# Reshaping a nanobody against a DUF5615 protein

The target, from a bacterial DUF5615 domain-containing protein: MPIKFLADEDFPKPLVTKIRDFGFSVKTIQQKNLQGSSDKTVANLALKEKRIILTFDKDFLKNQTEKLQAVIFNFPKTPTSEIIPLMENFLTALIKVKFKKGKVLKFSKNGLEEI

The starting nanobody: EVQLLESGGGLVQPGGSLRLSCAASGFTMANSVMSWVRQAPGKGPEWVSGIFGQGDNTYYADSVKGRFTISRDNSKNTLYLQMNSLRAEDTAVYYCAKGAFTEDDWDGIVYRGQGTLVTVSS

Structure prediction before any mutation:
């Protein structure tokens, strides 16, 4: 299955750029003119376009639907420059996972984990 | 700039094998996701397989898993698809593509070659 992403408003642009440099499709909330939209609006867009949500918002799980796929990046007090080198590892782990609908994963220094 | 040239298609009997090649230029293949996509007569494009990363991590459509093997030789900037146990439903034009395929990108900004025809028929 091809993997496509929707980057939430708080997802750093340098990480979006890195994912795109690897050849993956990423759209941003800014490109959709949805800045400040509710988590439910973002989730519905991701379902419509069959995109995995990328976010740093730890509270995203409260708004999870059974059909939504998302990855929460958990890097407290970590500059984006230190996360960029981990992006190949993130994508490598993600393509190996049977990423079922309604699943939320966490990516951190410990790798990719199911929540 | 980006150029992709597929080869190796042809007529083959059911149960047979073919190996497709894709010569790439204008970019470094190792730095990108590479995909095989096929289009059967009268049908939309169907993603077949992808390869990605330093370890050449591979992933497949369920319809071809276990029968097809994607690989690449990054020193030659060349992508391969080994197709075994071919069936009539594998008949299609096969395209090499730079990037992870989406149906939204097929007619637009997806970099792909001209394709190579595979016909599986007795």
């Amino acid at each position: 299955m091809p993997i496509k992403f929707l980057a939430d408003e708080d997802f750093p642009k340098p990480l979006v750029t890195k994912i795109r440099d690897f050849g993956f499709s990423v759209k941003t909330i800014q490109q959709k003119n949805l800045q400040g939209s509710s988590d439910k609006t973002v989730a519905n867009l991701a379902l419509k376009e069959k995109r995995i949500i990328l976010t740093f918002d730890k509270d995203f799980l409260k708004n999870q639907t059974e059909k939504l796929q998302a990855v929460i990046f958990n890097f407290p007090k970590t500059p984006t420059s230190e996360i960029i080198p981990l992006m190949e590892n993130f994508l490598t782990a993600l393509i190996k996972v049977k990423f079922k609908k309604g699943k939320v994963l966490k990516f951190s220094k410990n790798g990719l984990e199911e929540i | 700039e980006v150029q992709l040239l597929e080869s190796g298609g042809g007529l083959v009997q059911p149960g047979g094998s073919l190996r497709l090649s894709c010569a790439a230029s204008g970019f470094t293949m190792a730095n990108s996701v590479m995909s095989w996509v096929r289009q059967a007569p009268g049908k939309g494009p169907e993603w077949v397989s992808g390869i990605f990363g330093q370890g050449d991590n591979t992933y497949y459509a369920d319809s071809v898993k276990g029968r097809f093997t994607i690989s690449r030789d990054n020193s030659k900037n060349t992508l391969y698809l080994q197709m075994n146990s071919l069936r009539a439903e594998d008949t299609a034009v096969y395209y090499c593509a730079k990037g992870a395929f989406t149906e939204d990108d097929w007619d637009g900004i997806v970099y792909r070659g001209q394709g190579t025809l595979v016909t599986v028929s007795s």

The target site comprises helical residues R20, D21, F22, E88, L91, T92, I95 and K96, strand residues K4, V26 and K27, and loop residues M1, P2, I3, G23, F24, S25 and R51. Numbering runs sequentially along each chain, not by an antibody scheme, and every substitution is in the binder. All structures and binding outcomes here are computed predictions, not measurements.

## F to T at position 52

Would you expect this CDR2 substitution to help the binder engage the target? No, it is predicted to hinder engagement. Neither the starting design nor the variant docks reliably, so contacts cannot explain why.

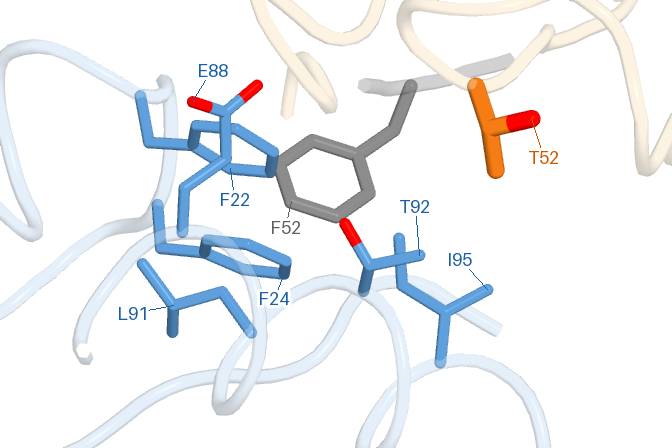
F to T at position 52, with the old side chain gray, the new one orange and target residues, including F24, L91 and I95, blue. Dashes in these pictures mark polar contacts in a single prediction; the discussion ignores those that don't recur across predictions.

## F to I at position 52

Does isoleucine here improve binding? No, the prediction is a regression. The side chain remains hydrophobic, but there is still no dependable pose to interpret, and F52 stays.

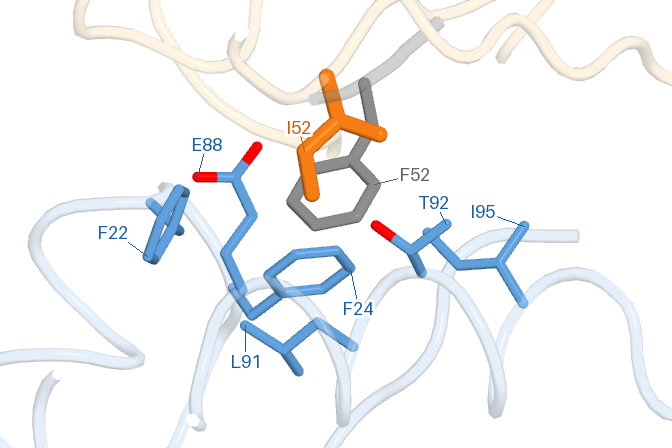
F to I at position 52, with target F24, L91 and I95.

## G to L at position 99

Is this CDR3 substitution favourable or unfavourable? Neither; predicted binding is about the same. The leucine only grazes target G23 and is not kept.

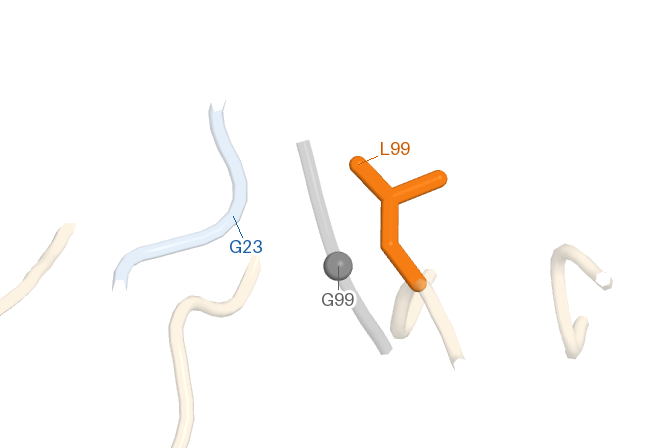
G to L at position 99, with target G23 and the old binder laid onto the new pose.

## V to L at position 33

What is the effect of this CDR1 substitution on predicted binding? Positive. The binder now takes a defined pose, in which L33 rests against target G23 and F24 and forms a backbone-to-backbone hydrogen bond with target F22. Valine has the same backbone, so leucine's longer reach probably helps seat the loop. This becomes the best design so far.

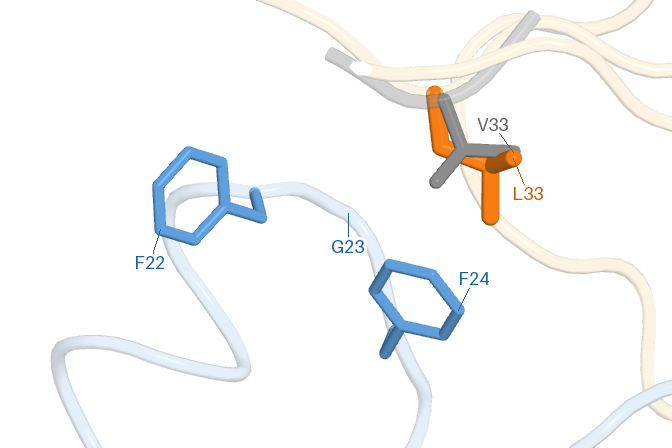
V to L at position 33, with target F22, G23 and F24.

## G to R at position 53

If this were the only difference from the best design so far, would binding remain the same? No, it is predicted to fall sharply. G53 in CDR2 brushes target E88, which might seem to invite a positive charge, yet the arginine variant has no reliable pose. There may be too little room for it.

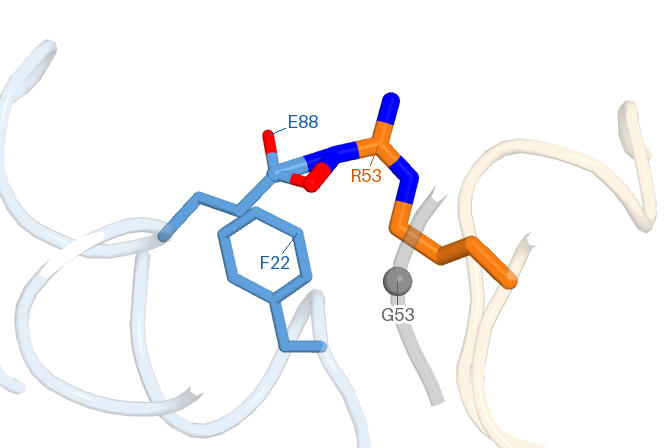
G to R at position 53, with target F22 and E88.

## G to P at position 53

Would you expect the more compact proline to help? No, it is expected to hinder engagement. The pose again becomes uncertain, suggesting that the loop needs glycine's backbone freedom, its small size, or both.

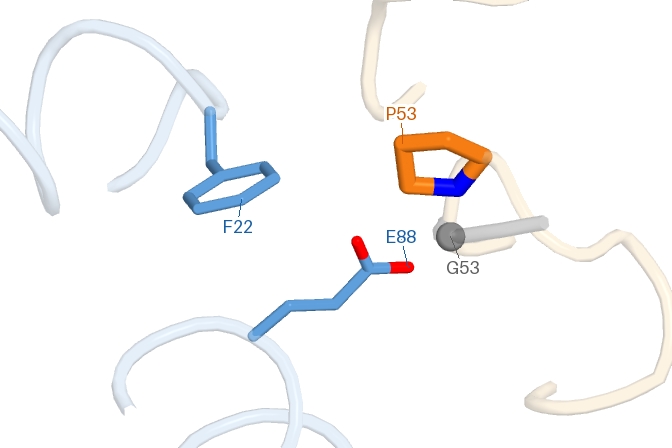
G to P at position 53, laid onto the earlier pose, with target F22 and E88.

## F to A at position 52

Is the alanine variant an improvement? No, modelled binding regresses. In the best design so far, F52 lies against target F24, L91 and I95. A methyl group probably cannot span that hydrophobic patch, and the binder loses its defined placement.

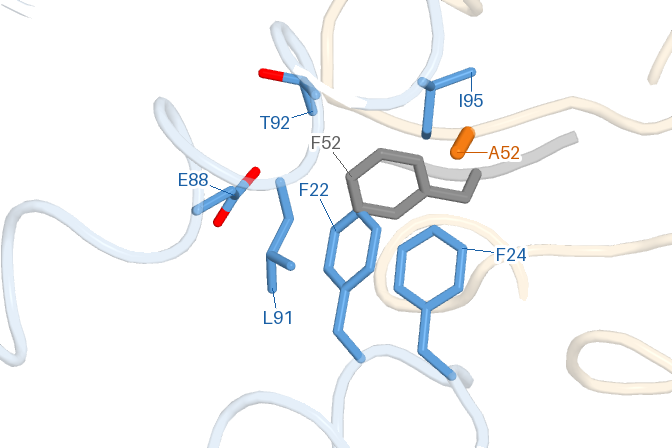
F to A at position 52, with target F24, L91 and I95.

## L to I at position 33, F to I at position 52 and G to R at position 53

Is this combination favourable or unfavourable? Strongly unfavourable, by prediction. No trustworthy pose remains to preserve the contacts of L33 with target F22 to F24, or of F52 with the hydrophobic patch. The substitutions at 52 and 53 each hurt alone, while the share of I33 is unknown.

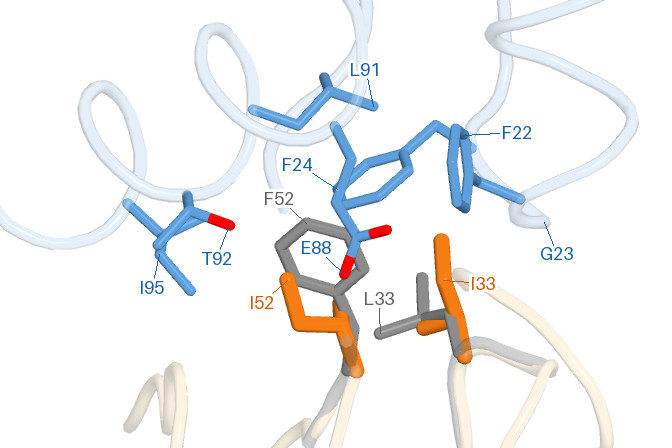
L to I at position 33 and F to I at position 52, laid onto the earlier pose, with target F22, F24 and I95.

## F to Q at position 52

What is the predicted effect of glutamine here? Strongly negative. A polar amide replaces the ring against target F24, L91 and I95, and docking becomes uncertain. Those nonpolar side chains likely offer nothing to repay stripping water from the amide.

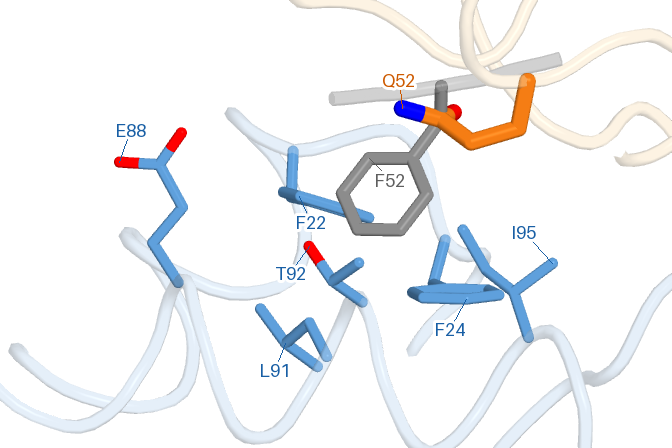
F to Q at position 52, with target F24, L91 and I95.

## A to Q at position 100

With only this CDR3 substitution, would binding remain the same? No, predicted binding rises greatly. Both residues make a backbone-to-backbone hydrogen bond with target G23, but alanine leans on target F24, whereas glutamine reaches target P2. Binder D105 also gains a hydrogen bond to target S25, so the benefit may come from a better-seated loop. Q100 is carried forward alongside L33.

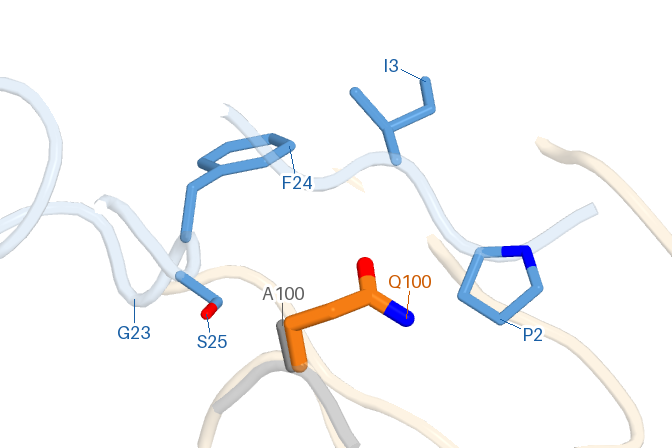
A to Q at position 100, with target P2, G23, F24 and S25.

## F to K at position 52

Would you expect lysine here to help engagement? No, it is predicted to hinder it severely. F52 now contacts target F22, F24, E88, L91 and I95, while the lysine variant finds no settled pose. Any attraction to E88 is probably outweighed by placing a charge in mostly hydrophobic surroundings.

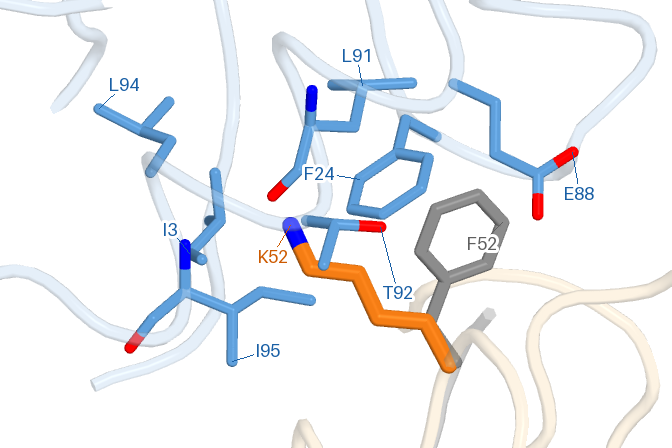
F to K at position 52, laid onto the earlier pose, with target F24, E88, L91 and I95.

## L to I at position 33, G to L at position 53 and D to N at position 104

Does this variant improve binding? No, it is a large predicted regression, with no reliable pose. It reshapes the side chain against target G23 and F24, adds bulk near target E88 and T92, and removes the CDR3 charge that forms a salt bridge with target K4. Any of these could contribute, and none is kept.

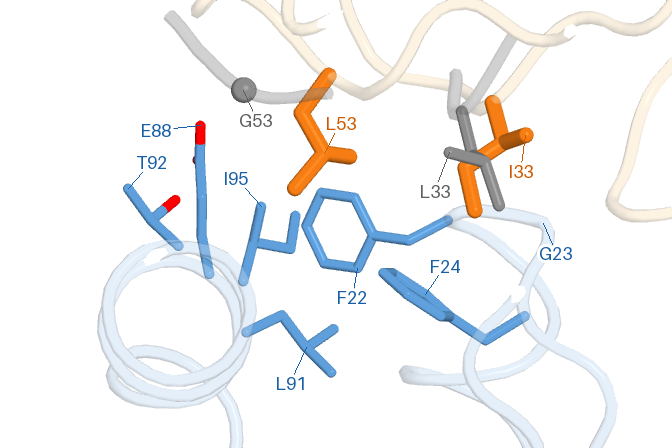
L to I at position 33 and G to L at position 53, with target G23, F24, E88 and T92.

## Q to M at position 100

Is methionine here favourable or unfavourable? Unfavourable for predicted binding. It retains the contact with target P2 and the backbone bond to target G23, and even reaches target M1. However, binder Y59 loses its packing against target I3, so a local gain may come at the cost of the wider fit. Q100 stays.

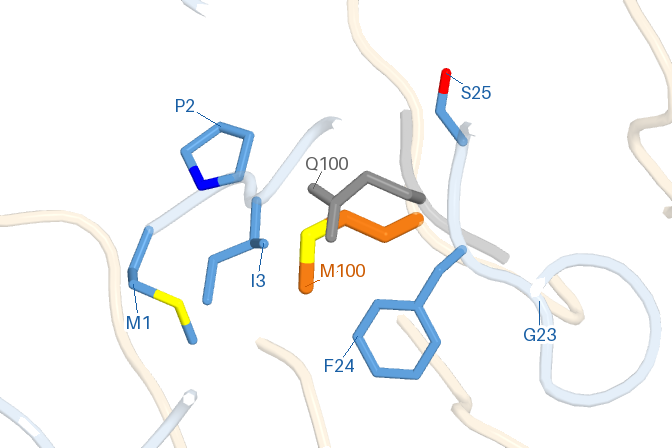
Q to M at position 100, with target M1, P2 and G23.

## T to V at position 58

What does this CDR2 substitution do to modelled binding? Weakens it. Threonine and valine both merely skim target I95, so the contacts do not explain the loss.

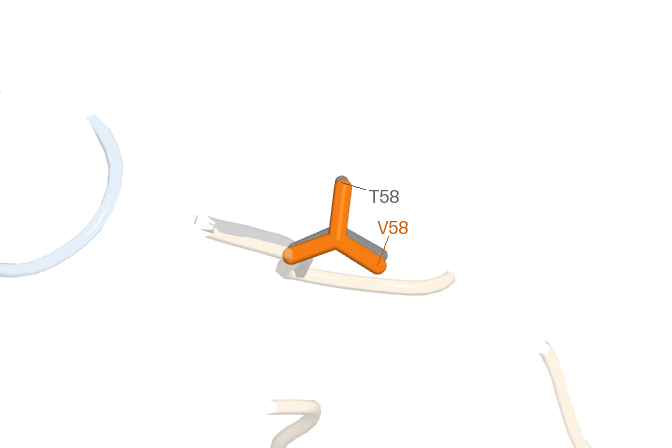
T to V at position 58, with no target residue close enough to draw.

## N to R at position 57

If this were the only change, would binding hold steady? No, it is predicted to drop steeply. N57 in CDR2 sits against target I95, whereas arginine makes only glancing contact with target I95 and K96. Binder Y59 and T102 also lose their packing against target I3 and K4, respectively. A long, positive side chain near K96 may push the binder out of place.

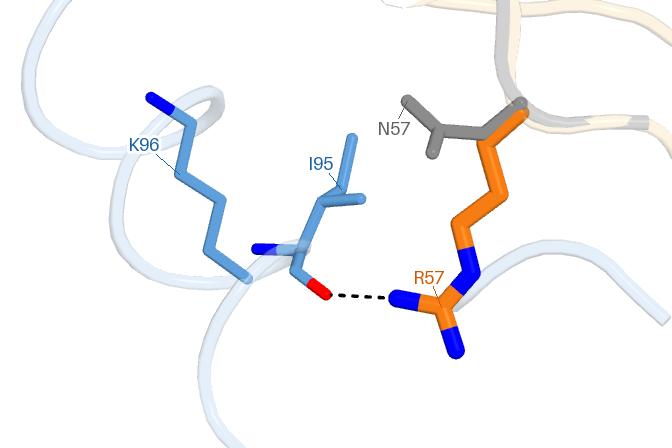
N to R at position 57, with target I95 and K96 and the old binder laid onto the new pose.

## N to V at position 57

Would you expect valine here to help engagement? Yes, it is predicted to help. V57 nestles against target T92, I95 and K96, where asparagine packed only against I95. A compact nonpolar group seems to suit this helix face, enough to offset the loss of binder D105's hydrogen bond to target S25. V57 is carried forward.

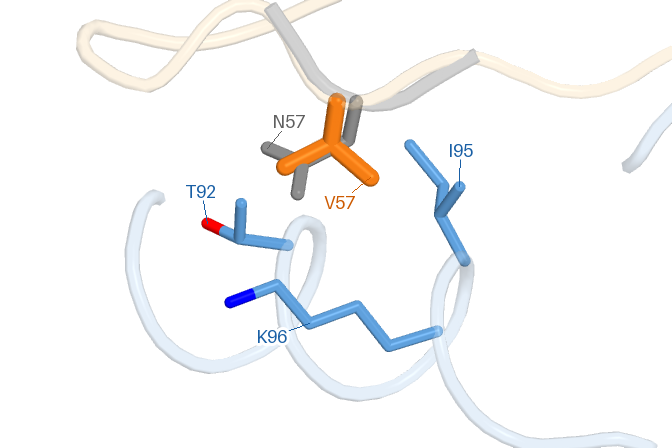
N to V at position 57, with target T92, I95 and K96.

## S to H at position 32, G to D at position 55 and I to N at position 109

Does this variant represent an improvement? Yes, predicted binding improves, and all three substitutions are kept. In CDR1, S32 only brushes target F22, while H32 packs against it and hydrogen-bonds to the backbone of target D21. In CDR2, D55 lightly touches target K96, where glycine had no steady contact. Position 109 in CDR3 makes no lasting contact before or after. H32 shows the clearest new interactions, but no variant isolates its contribution.

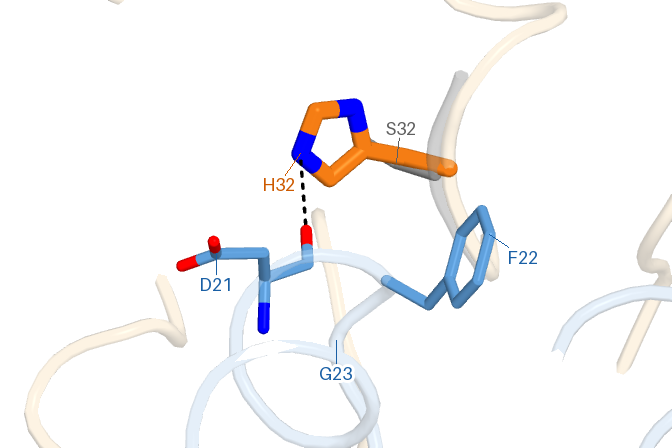
S to H at position 32, with target D21, F22 and G23.

## The resulting design

The best design overall carries H32, L33, D55, V57, Q100 and N109. It has a confidently modelled interface and is predicted to bind far better than the start.

Its sequence: EVQLLESGGGLVQPGGSLRLSCAASGFTMANHLMSWVRQAPGKGPEWVSGIFGQDDVTYYADSVKGRFTISRDNSKNTLYLQMNSLRAEDTAVYYCAKGQFTEDDWDGNVYRGQGTLVTVSS

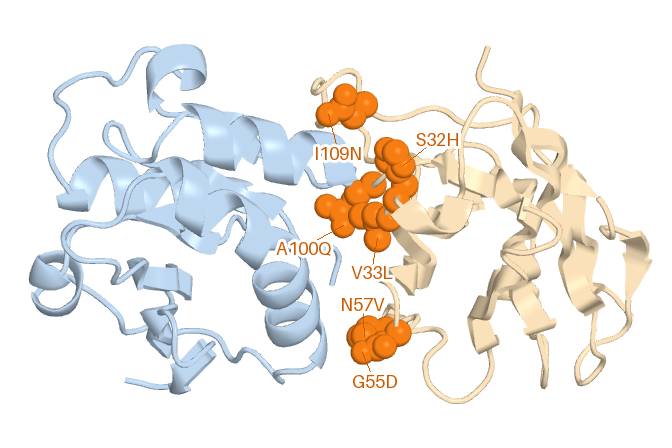
The final complex, with the target pale blue, the binder pale orange and side chains that differ from the start as orange spheres.

## What this target wants from a binder

The predictions favour a hydrophobic centre. Binder F52 covers target F22, F24, L91 and I95 and outperforms every replacement tried, although no other aromatic is tested. Leucine at 33 lies over target G23 and F24, and a small nonpolar residue at 57 fits the target helix at T92, I95 and K96. Binder W47 and Y59 cover the target's N-terminus, where glutamine at 100 does better than alanine or methionine.

Polar contacts complete the modelled interface. Binder H32, L33 and Q100 hydrogen-bond to the target backbone from D21 to G23, and the backbone of binder Q54 bonds to target E88. Acidic CDR3 residues complement the target's edge: D104 pairs with K4, D107 with R20 and K27, and D105 again bonds to S25 in the final design.

The predictions argue against small, aliphatic, polar or charged replacements for F52, against giving up glycine at 53, and against arginine at 57 or valine at 58.